Reshaping a nanobody against a BetI-type repressor domain

The target is a protein from Actinomycetes that contains a BetI-type transcriptional repressor C-terminal domain. The site is mostly helical, with hydrophobic side chains interspersed among polar and charged ones. The binder is a 117-residue nanobody, whose three variable loops are CDR1, CDR2 and CDR3.

Target sequence: MLPLRPDARATSRMNAAYVLEAMHDPTLQRQVGIGLREGRAMVGRLIRQALEDGHMPADRDPDIETDLILALTGFATLIELDVVEPQAALAAIDQHLDRLFRPAA

Starting nanobody: QVQLVESGGGLVQPGGSLRLSCAASRSIFDFIVTGWYRQAPGKERESVASHLEGRPIAYADSVKGRFTISRDNAKNTVYLQMNSLKPEDTAVYYCTTFNLLGFQFSWGQGTQVTVSS

A model of the two together, with the target as the first chain:
């Protein structure tokens, strides 16, 4: 498990401010949406491949699992507001991903 | 902002190999989905490979068994090893990233791969 690097904290704060600003600027809101849709597509391909390869229980819904991973981006706001320490957010993400994906047999 | 620079493209004969590199301008590999896309002339962009650190890898069916994505976190670099190249692999290859902590989707400038006799 890699520790949180110093620039990751600054990056999280900048990204949380960017999303909050986008809620009030229609042009920025559209740009953020495009990036998130591309990210969702990347994550979705990984999830579907993991299901095909037997790296997840076969009864998992790939759209739900994809969106649960996207929800992890919400840690940026929690870090910015000092609700969650950056290293605690990293630990939570690591644990979730380890539970979700099984090693190949 | 993260800058991505691809390199390693070129002209190669069918059956040959190339290794593409994607260097990031800063550390981006904490909780980052990385990938490679390609676009051939007159065609839409397609995903080639995607990787979440320490987790499963996704490949397009057309490249499975021939291409391998990998990363070197110490160098902030993602690689695409391309073996058994075919003329159909001719395209501009783009490195991409999606930062789970930052909502940021980034693209590099691309590197040309040409597979031709």
């Amino acid at each position: 498990m890699l520790p949180l690097r110093p620039d990751a904290r600054a990056t999280s704060r900048m990204n949380a401010a960017y999303v909050l600003e986008a809620m009030h600027d229609p042009t920025l809101q559209r740009q953020v949406g495009i990036g998130l849709r591309e990210g969702r597509a990347m994550v979705g391909r990984l999830i579907r491949q993991a299901l095909e390869d037997g790296h997840m229980p076969a009864d998992r819904d790939p759209d739900i699992e994809t969106d649960l991973i996207l929800a992890l981006t919400g840690f940026a706001t929690l870090i910015e507001l000092d609700v969650v320490e950056p290293q605690a957010a990293l630990a939570a993400i690591d644990q979730h991903l380890d539970r979700l994906f099984r090693p190949a047999a | 902002q993260v800058q991505l620079v691809e390199s390693g493209g070129g002209l190669v004969q069918p059956g040959g190999s190339l290794r593409l590199s994607c260097a990031a301008s800063r550390s981006i590999f904490d909780f980052i989905v990385t990938g490679w896309y390609r676009q051939a002339p007159g065609k839409e962009r397609e995903s080639v490979a995607s990787h979440l650190e320490g987790r499963p890898i996704a490949y397009a069916d057309s490249v499975k068994g021939r291409f391998t994505i990998s990363r070197d976190n110490a160098k902030n670099t993602v690689y695409l090893q391309m073996n058994s190249l075919k003329p159909e692999d001719t395209a501009v290859y783009y490195c991409t990233t999606f930062n789970l902590l930052g909502f940021q989707f980034s693209w590099g400038q691309g590197t040309q791969v040409t597979v031709s006799s």

Residues are numbered sequentially along each chain, without an antibody numbering scheme. All structures and effects here come from computation, and none from experiment.

1. The L100I variant is predicted to bind about as well as the starting design. In CDR3, Leu100 packs against target Ile69, and isoleucine keeps that contact while also reaching Leu72. Either branched hydrocarbon seems to suit this nonpolar spot, and leucine stays.

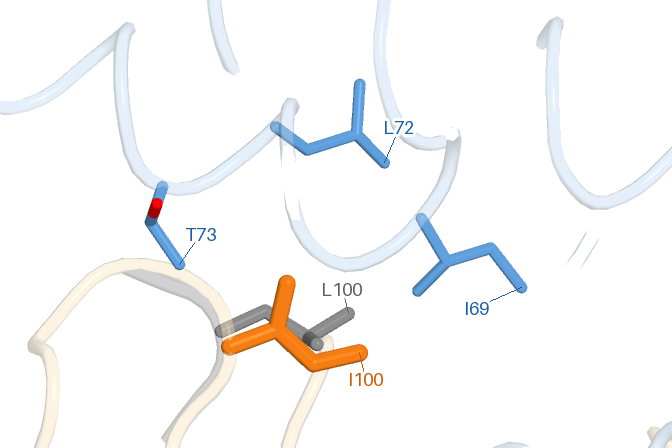
L100I beside target Ile69, Leu72 and Thr73, with the old side chain gray, the new one orange and target residues blue. Only one of the repeated predictions is pictured each time, with dashes for its possible hydrogen bonds; the text follows the consensus of the predictions, so the two can differ.

2. When G35L+F103Y is applied, predicted binding weakens sharply. Originally, Gly35 in CDR1 grazes target Met42, and Phe103 in CDR3 rests on target Val19, Leu36 and Thr73. The variant has no reliable modelled pose, so this round cannot separate the added bulk from the added hydroxyl. Both substitutions are dropped.

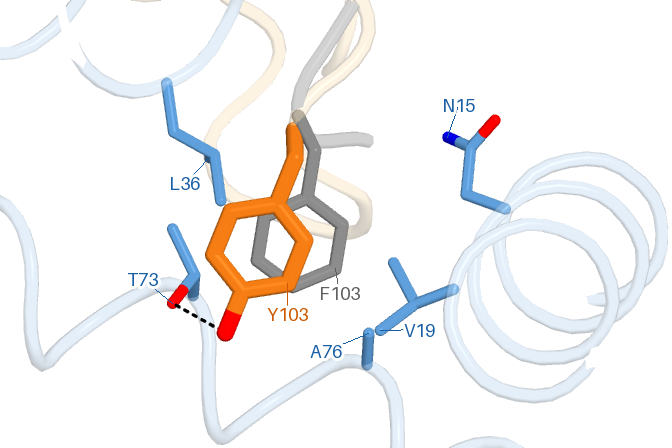
F103Y with target Asn15, Val19, Leu36, Thr73 and Ala76.

3. With L101A, the binder is expected to hold the target more loosely. Leu101 in CDR3 lightly touches target Ser12, Asn15, Phe75, Ala76, Leu90 and Ile93, while alanine reaches only Ala76. The pose shifts, and binder Phe31 loses target Leu90, Ile93 and Asp94. Leucine may help seat the binder, and it is retained.

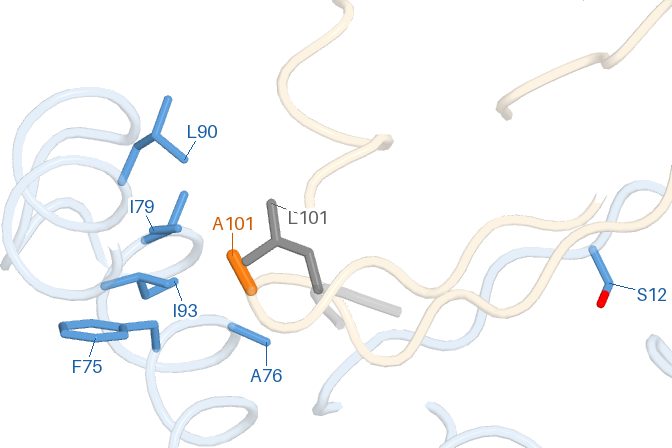
L101A with target Phe75, Ala76, Leu90 and Ile93.

4. Let's talk about F98R. It badly hurts predicted binding. Phe98 in CDR3 lies against target Leu36, Gly39, Val43 and Leu70, and with arginine no trustworthy pose emerges. This nonpolar patch probably accommodates a flat ring far better than a flexible, charged chain. Phenylalanine stays.

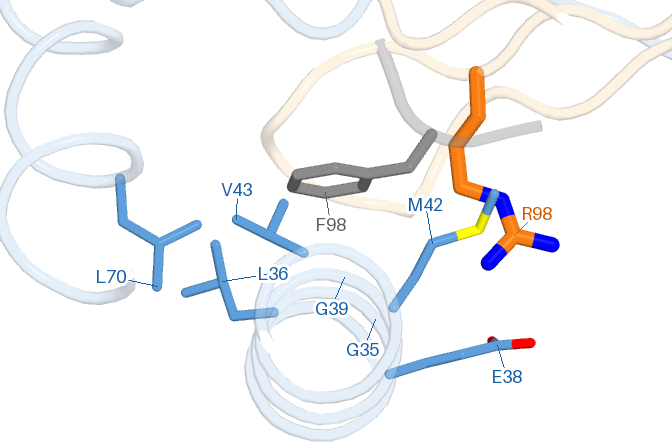
F98R with target Leu36, Gly39, Val43 and Leu70.

5. The binder carrying G35I falls far short of the starting design in predicted binding. Replacing binder Gly35, close to target Met42, again leaves the pose uncertain. There may be no room for a bulky side chain, which could also account for round 2. Glycine remains.

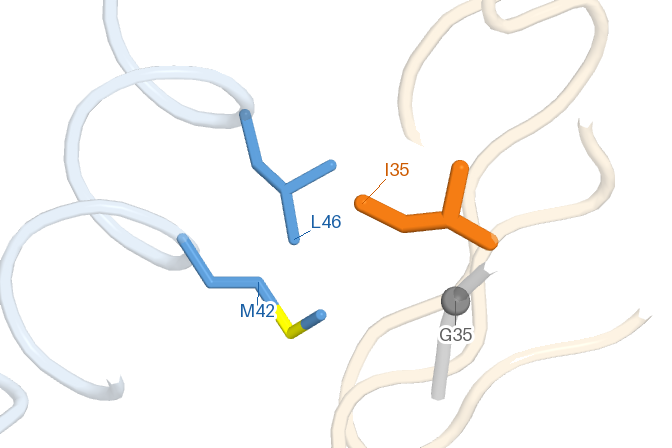
G35I near target Met42 and Leu46.

6. Basically, N99D pushes predicted binding upward. Both asparagine and aspartate at this CDR3 position only brush target Thr11, and binder Lys64 loses its hydrogen bond to target Gln49, so these contacts do not explain the gain. Attraction to nearby target Arg5 is one possibility. This becomes the best design so far.

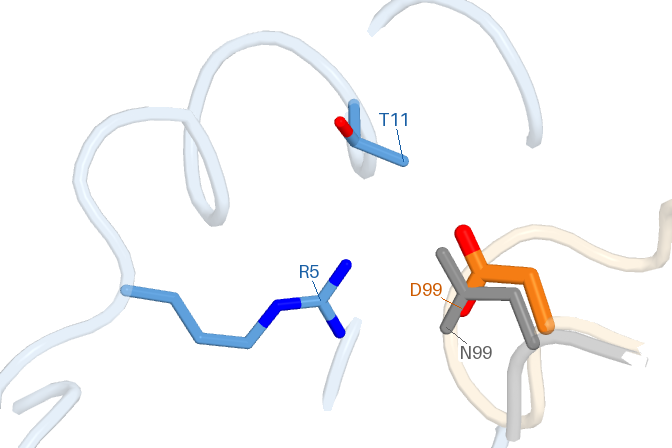
N99D near target Arg5 and Thr11.

7. The F29S+Q104E variant is expected to bind about as well as the best design so far. In CDR1, Phe29 leans on target Arg5, whereas serine meets Pro6. In CDR3, glutamate skims target Asn15 just as Gln104 does. Binder Arg55 also loses a hydrogen bond to the backbone of target Asp94. Neither substitution is kept.

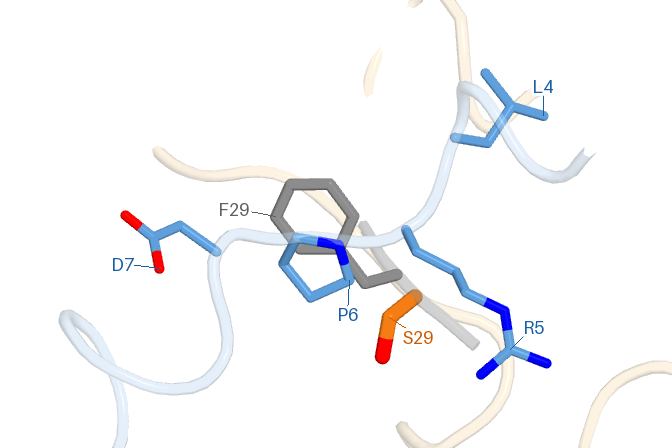
F29S alongside target Arg5, Pro6 and Asp7.

8. When R55Y+P56A is applied in CDR2, binding is predicted to strengthen. Arg55 forms salt bridges with target Asp94 and Asp98 and packs on Leu97 and Phe101. Tyrosine gives up the charge but hydrogen-bonds to Asp94 and lies against the other three. Binder position 56 trades target His55 for Leu46 while keeping Phe101, and binder Lys64 regains its bond to target Gln49. A ring tipped with a hydroxyl plausibly suits this partly oily, partly acidic surface, though neither substitution can take sole credit. Both join N99D in the best design so far.

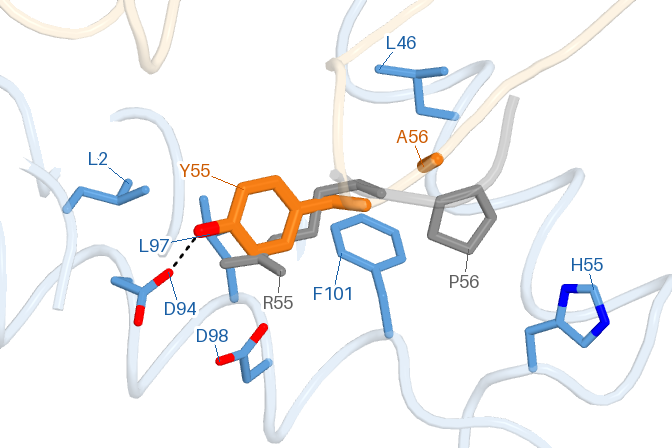
R55Y+P56A with target Leu46, His55, Asp94, Leu97, Asp98 and Phe101.

9. With L52G, the binder is predicted to bind much as before. Leu52 in CDR2 packs on target Leu97, while glycine only grazes Leu46. CDR3 gains some packing and CDR1 loses some. The leucine contact appears dispensable, but removing it offers no advantage, so it stays.

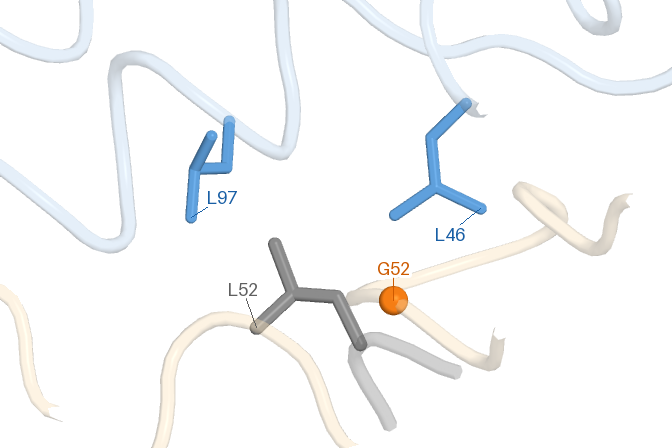
L52G near target Leu46 and Leu97.

10. Next comes V33I, which makes little difference to predicted binding. Valine and isoleucine at this CDR1 position both sit against target Met42 and Leu46, so the extra carbon finds no new partner. Elsewhere, binder Tyr55 gains a hydrogen bond to target Asp98, while binder Asp99 loses a salt bridge to target Arg5. Valine remains.

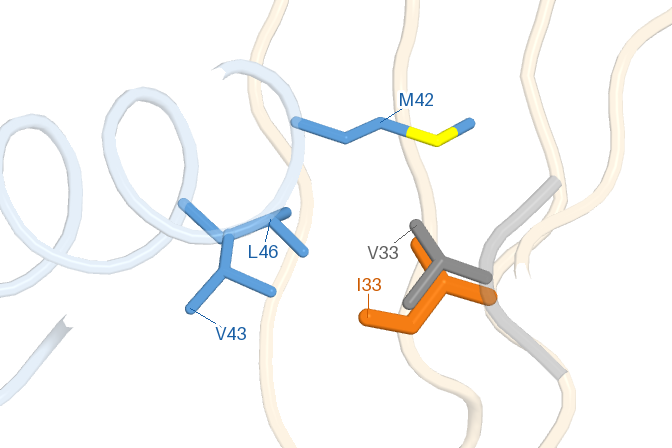
V33I against target Met42, Val43 and Leu46.

11. The binder carrying Y55N underperforms the best design so far in predicted binding. Asparagine gives up tyrosine's contacts with target Asp94, Leu97, Asp98 and Phe101, and merely brushes Pro103. Binder Glu53 also comes close to the like-charged target Asp94. A short polar side chain seems unable to span this patch, and tyrosine is retained.

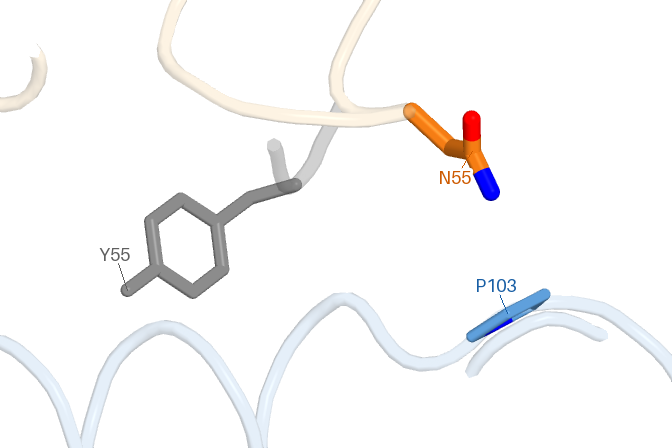
Y55N near target Pro103, with the old binder laid onto the new pose.

12. On its own, Q104E moves predicted binding essentially nowhere. Binder Gln104 only skims target Met14 and Asn15, and glutamate makes no lasting contact. As round 7 suggests, this position seems peripheral. The substitution is set aside.

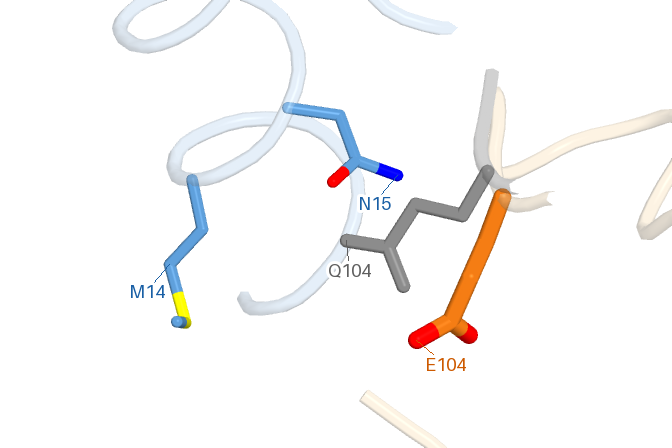
Q104E near target Met14 and Asn15.

13. The A56F variant is predicted to bind less avidly than the best design so far. Binder Ala56 rests on target Leu46 and Phe101. The ring keeps Leu46 and adds Gln49, Ala50, Asp53 and His55, but loses Phe101, while CDR1 loses packing on target Leu2, Pro6 and Leu90. The bulk may nudge the binder out of place, so more local contact need not help. Alanine stays.

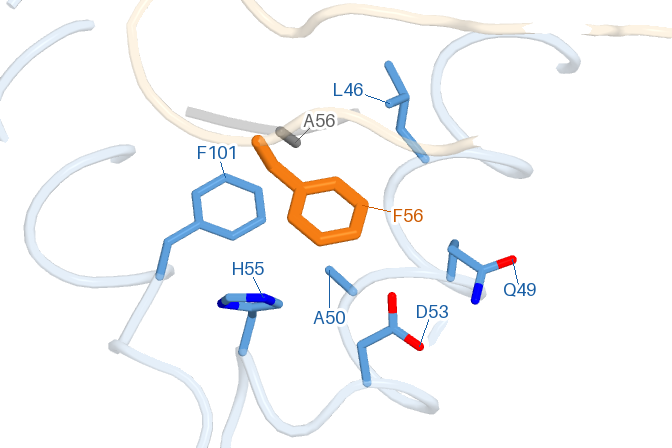
A56F with target Leu46, Gln49, Ala50, Asp53, His55 and Phe101.

14. When F29Y is applied, binding is expected to stay about the same. Binder Phe29 packs on target Arg5 and Pro6, whereas tyrosine finds no stable partner. Together with round 7, this suggests that the ring's contacts matter little. The substitution is not carried forward.

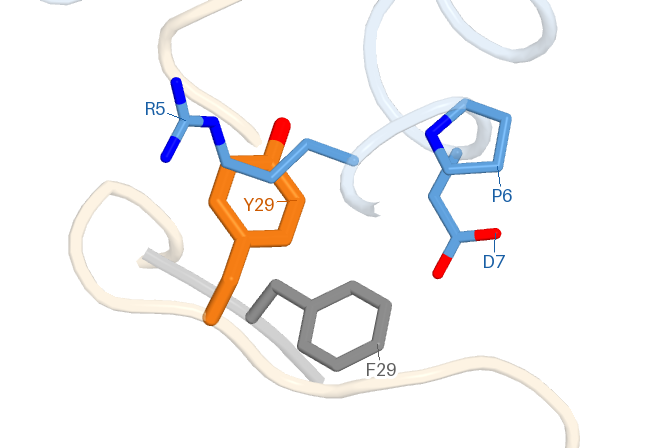
F29Y alongside target Arg5, Pro6 and Asp7.

15. With F103G, the binder is expected to hold the target more tightly. Binder Phe103 packs on target Asn15, Val19, Leu36 and Thr73, while glycine only grazes the last two. However, binder Leu100 and Leu101 now form backbone-to-backbone hydrogen bonds with target Thr73 and Ala76, respectively, and binder Tyr55 bonds to target Asp98. Glycine may let CDR3 settle more favorably, outweighing the loss of binder Asp99's salt bridge to target Arg5 and binder Gly102's bond to target Asn15. This becomes the best design so far.

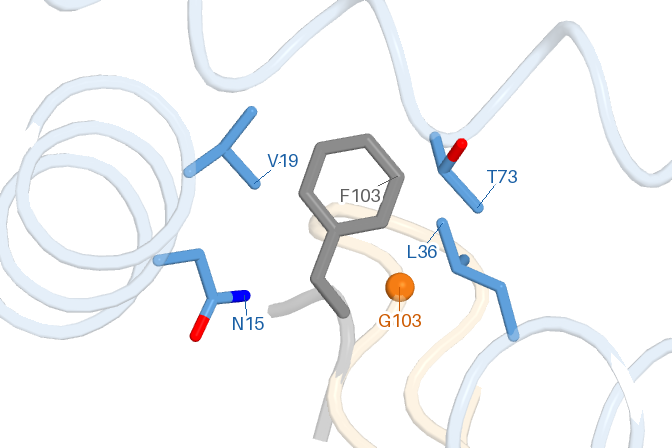
F103G with target Asn15, Val19, Leu36 and Thr73.

16. Consider F31Y, which leaves predicted binding about the same. Phe31 in CDR1 packs on target Leu90, Ile93, Asp94 and Leu97. Tyrosine loses Leu97 and hydrogen-bonds to Asp94, but binder Tyr55 loses its own bond to that aspartate. One bond seems simply to replace another, and phenylalanine stays.

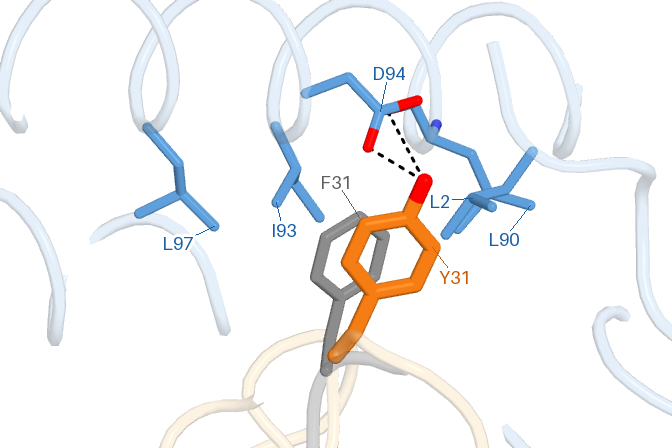
F31Y with target Leu90, Ile93, Asp94 and Leu97.

17. The binder carrying F105L roughly matches the best design so far in predicted binding. Phe105 in CDR3 covers target Gly35, Glu38 and Met42. Leucine keeps the first two, and framework Tyr37 of the binder gains packing on target Glu38. An aromatic ring appears optional here, though it is retained.

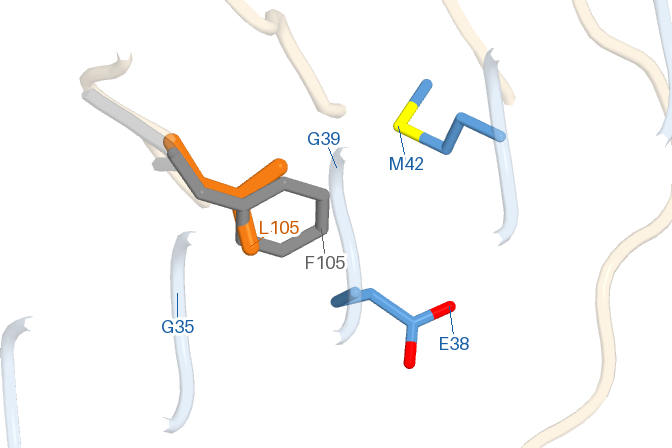
F105L with target Gly35, Glu38 and Met42.

18. Basically, F98I pushes predicted binding far downward. Of binder Phe98's partners, target Leu36, Gly39, Val43 and Leu70, isoleucine keeps only Gly39. Read with round 4, this suggests that the patch needs the ring's reach and shape as well as its hydrophobicity. Phenylalanine stays.

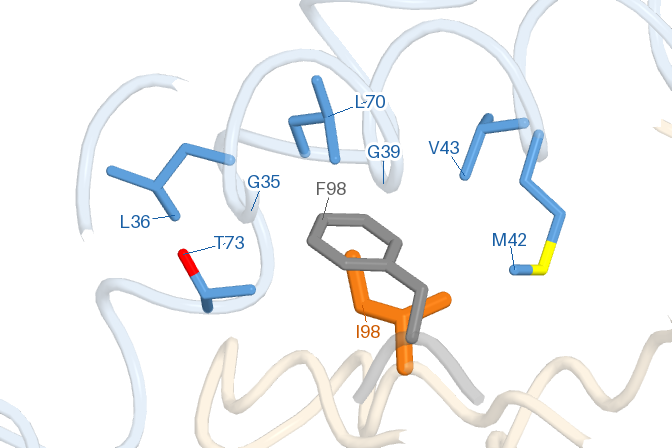
F98I with target Leu36, Gly39, Val43 and Leu70.

The best design overall comes from round 15 and carries R55Y+P56A+N99D+F103G. It has a confidently modelled interface and is predicted to bind far better than the start.

Final nanobody: QVQLVESGGGLVQPGGSLRLSCAASRSIFDFIVTGWYRQAPGKERESVASHLEGYAIAYADSVKGRFTISRDNAKNTVYLQMNSLKPEDTAVYYCTTFDLLGGQFSWGQGTQVTVSS

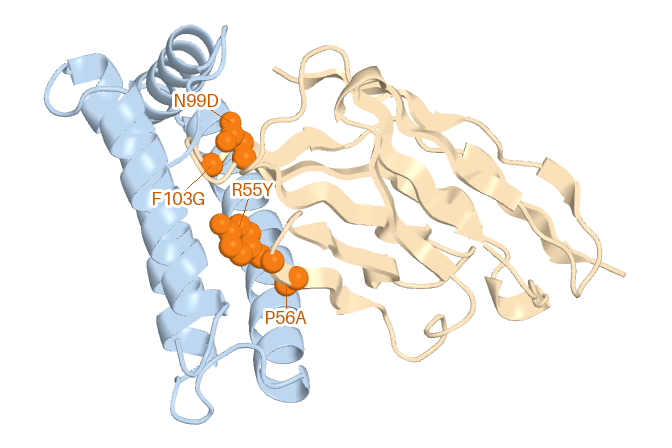
The final complex, with the target pale blue, the binder pale orange and side chains that differ from the start as orange spheres.

Against this target, the predictions favor two aromatic anchors on the binder: Phe98 on the nonpolar patch around target Leu36, Val43 and Leu70, and Tyr55 across target Leu97 and Phe101, with its hydroxyl meeting Asp94 and Asp98. In CDR3 they also favor aspartate at 99, leucine at 101 and glycine at 103, with the loop's backbone bonded to target Thr73 and Ala76. Binder positions 31, 33, 100 and 105 supply packing and accept the similar side chains tried, while 29, 52 and 104 appear to matter little. The predictions argue against bulk at binder positions 35 and 56, against shortening the side chains at 55 or 101, and strongly against replacing the ring at 98 with a charged or smaller branched side chain.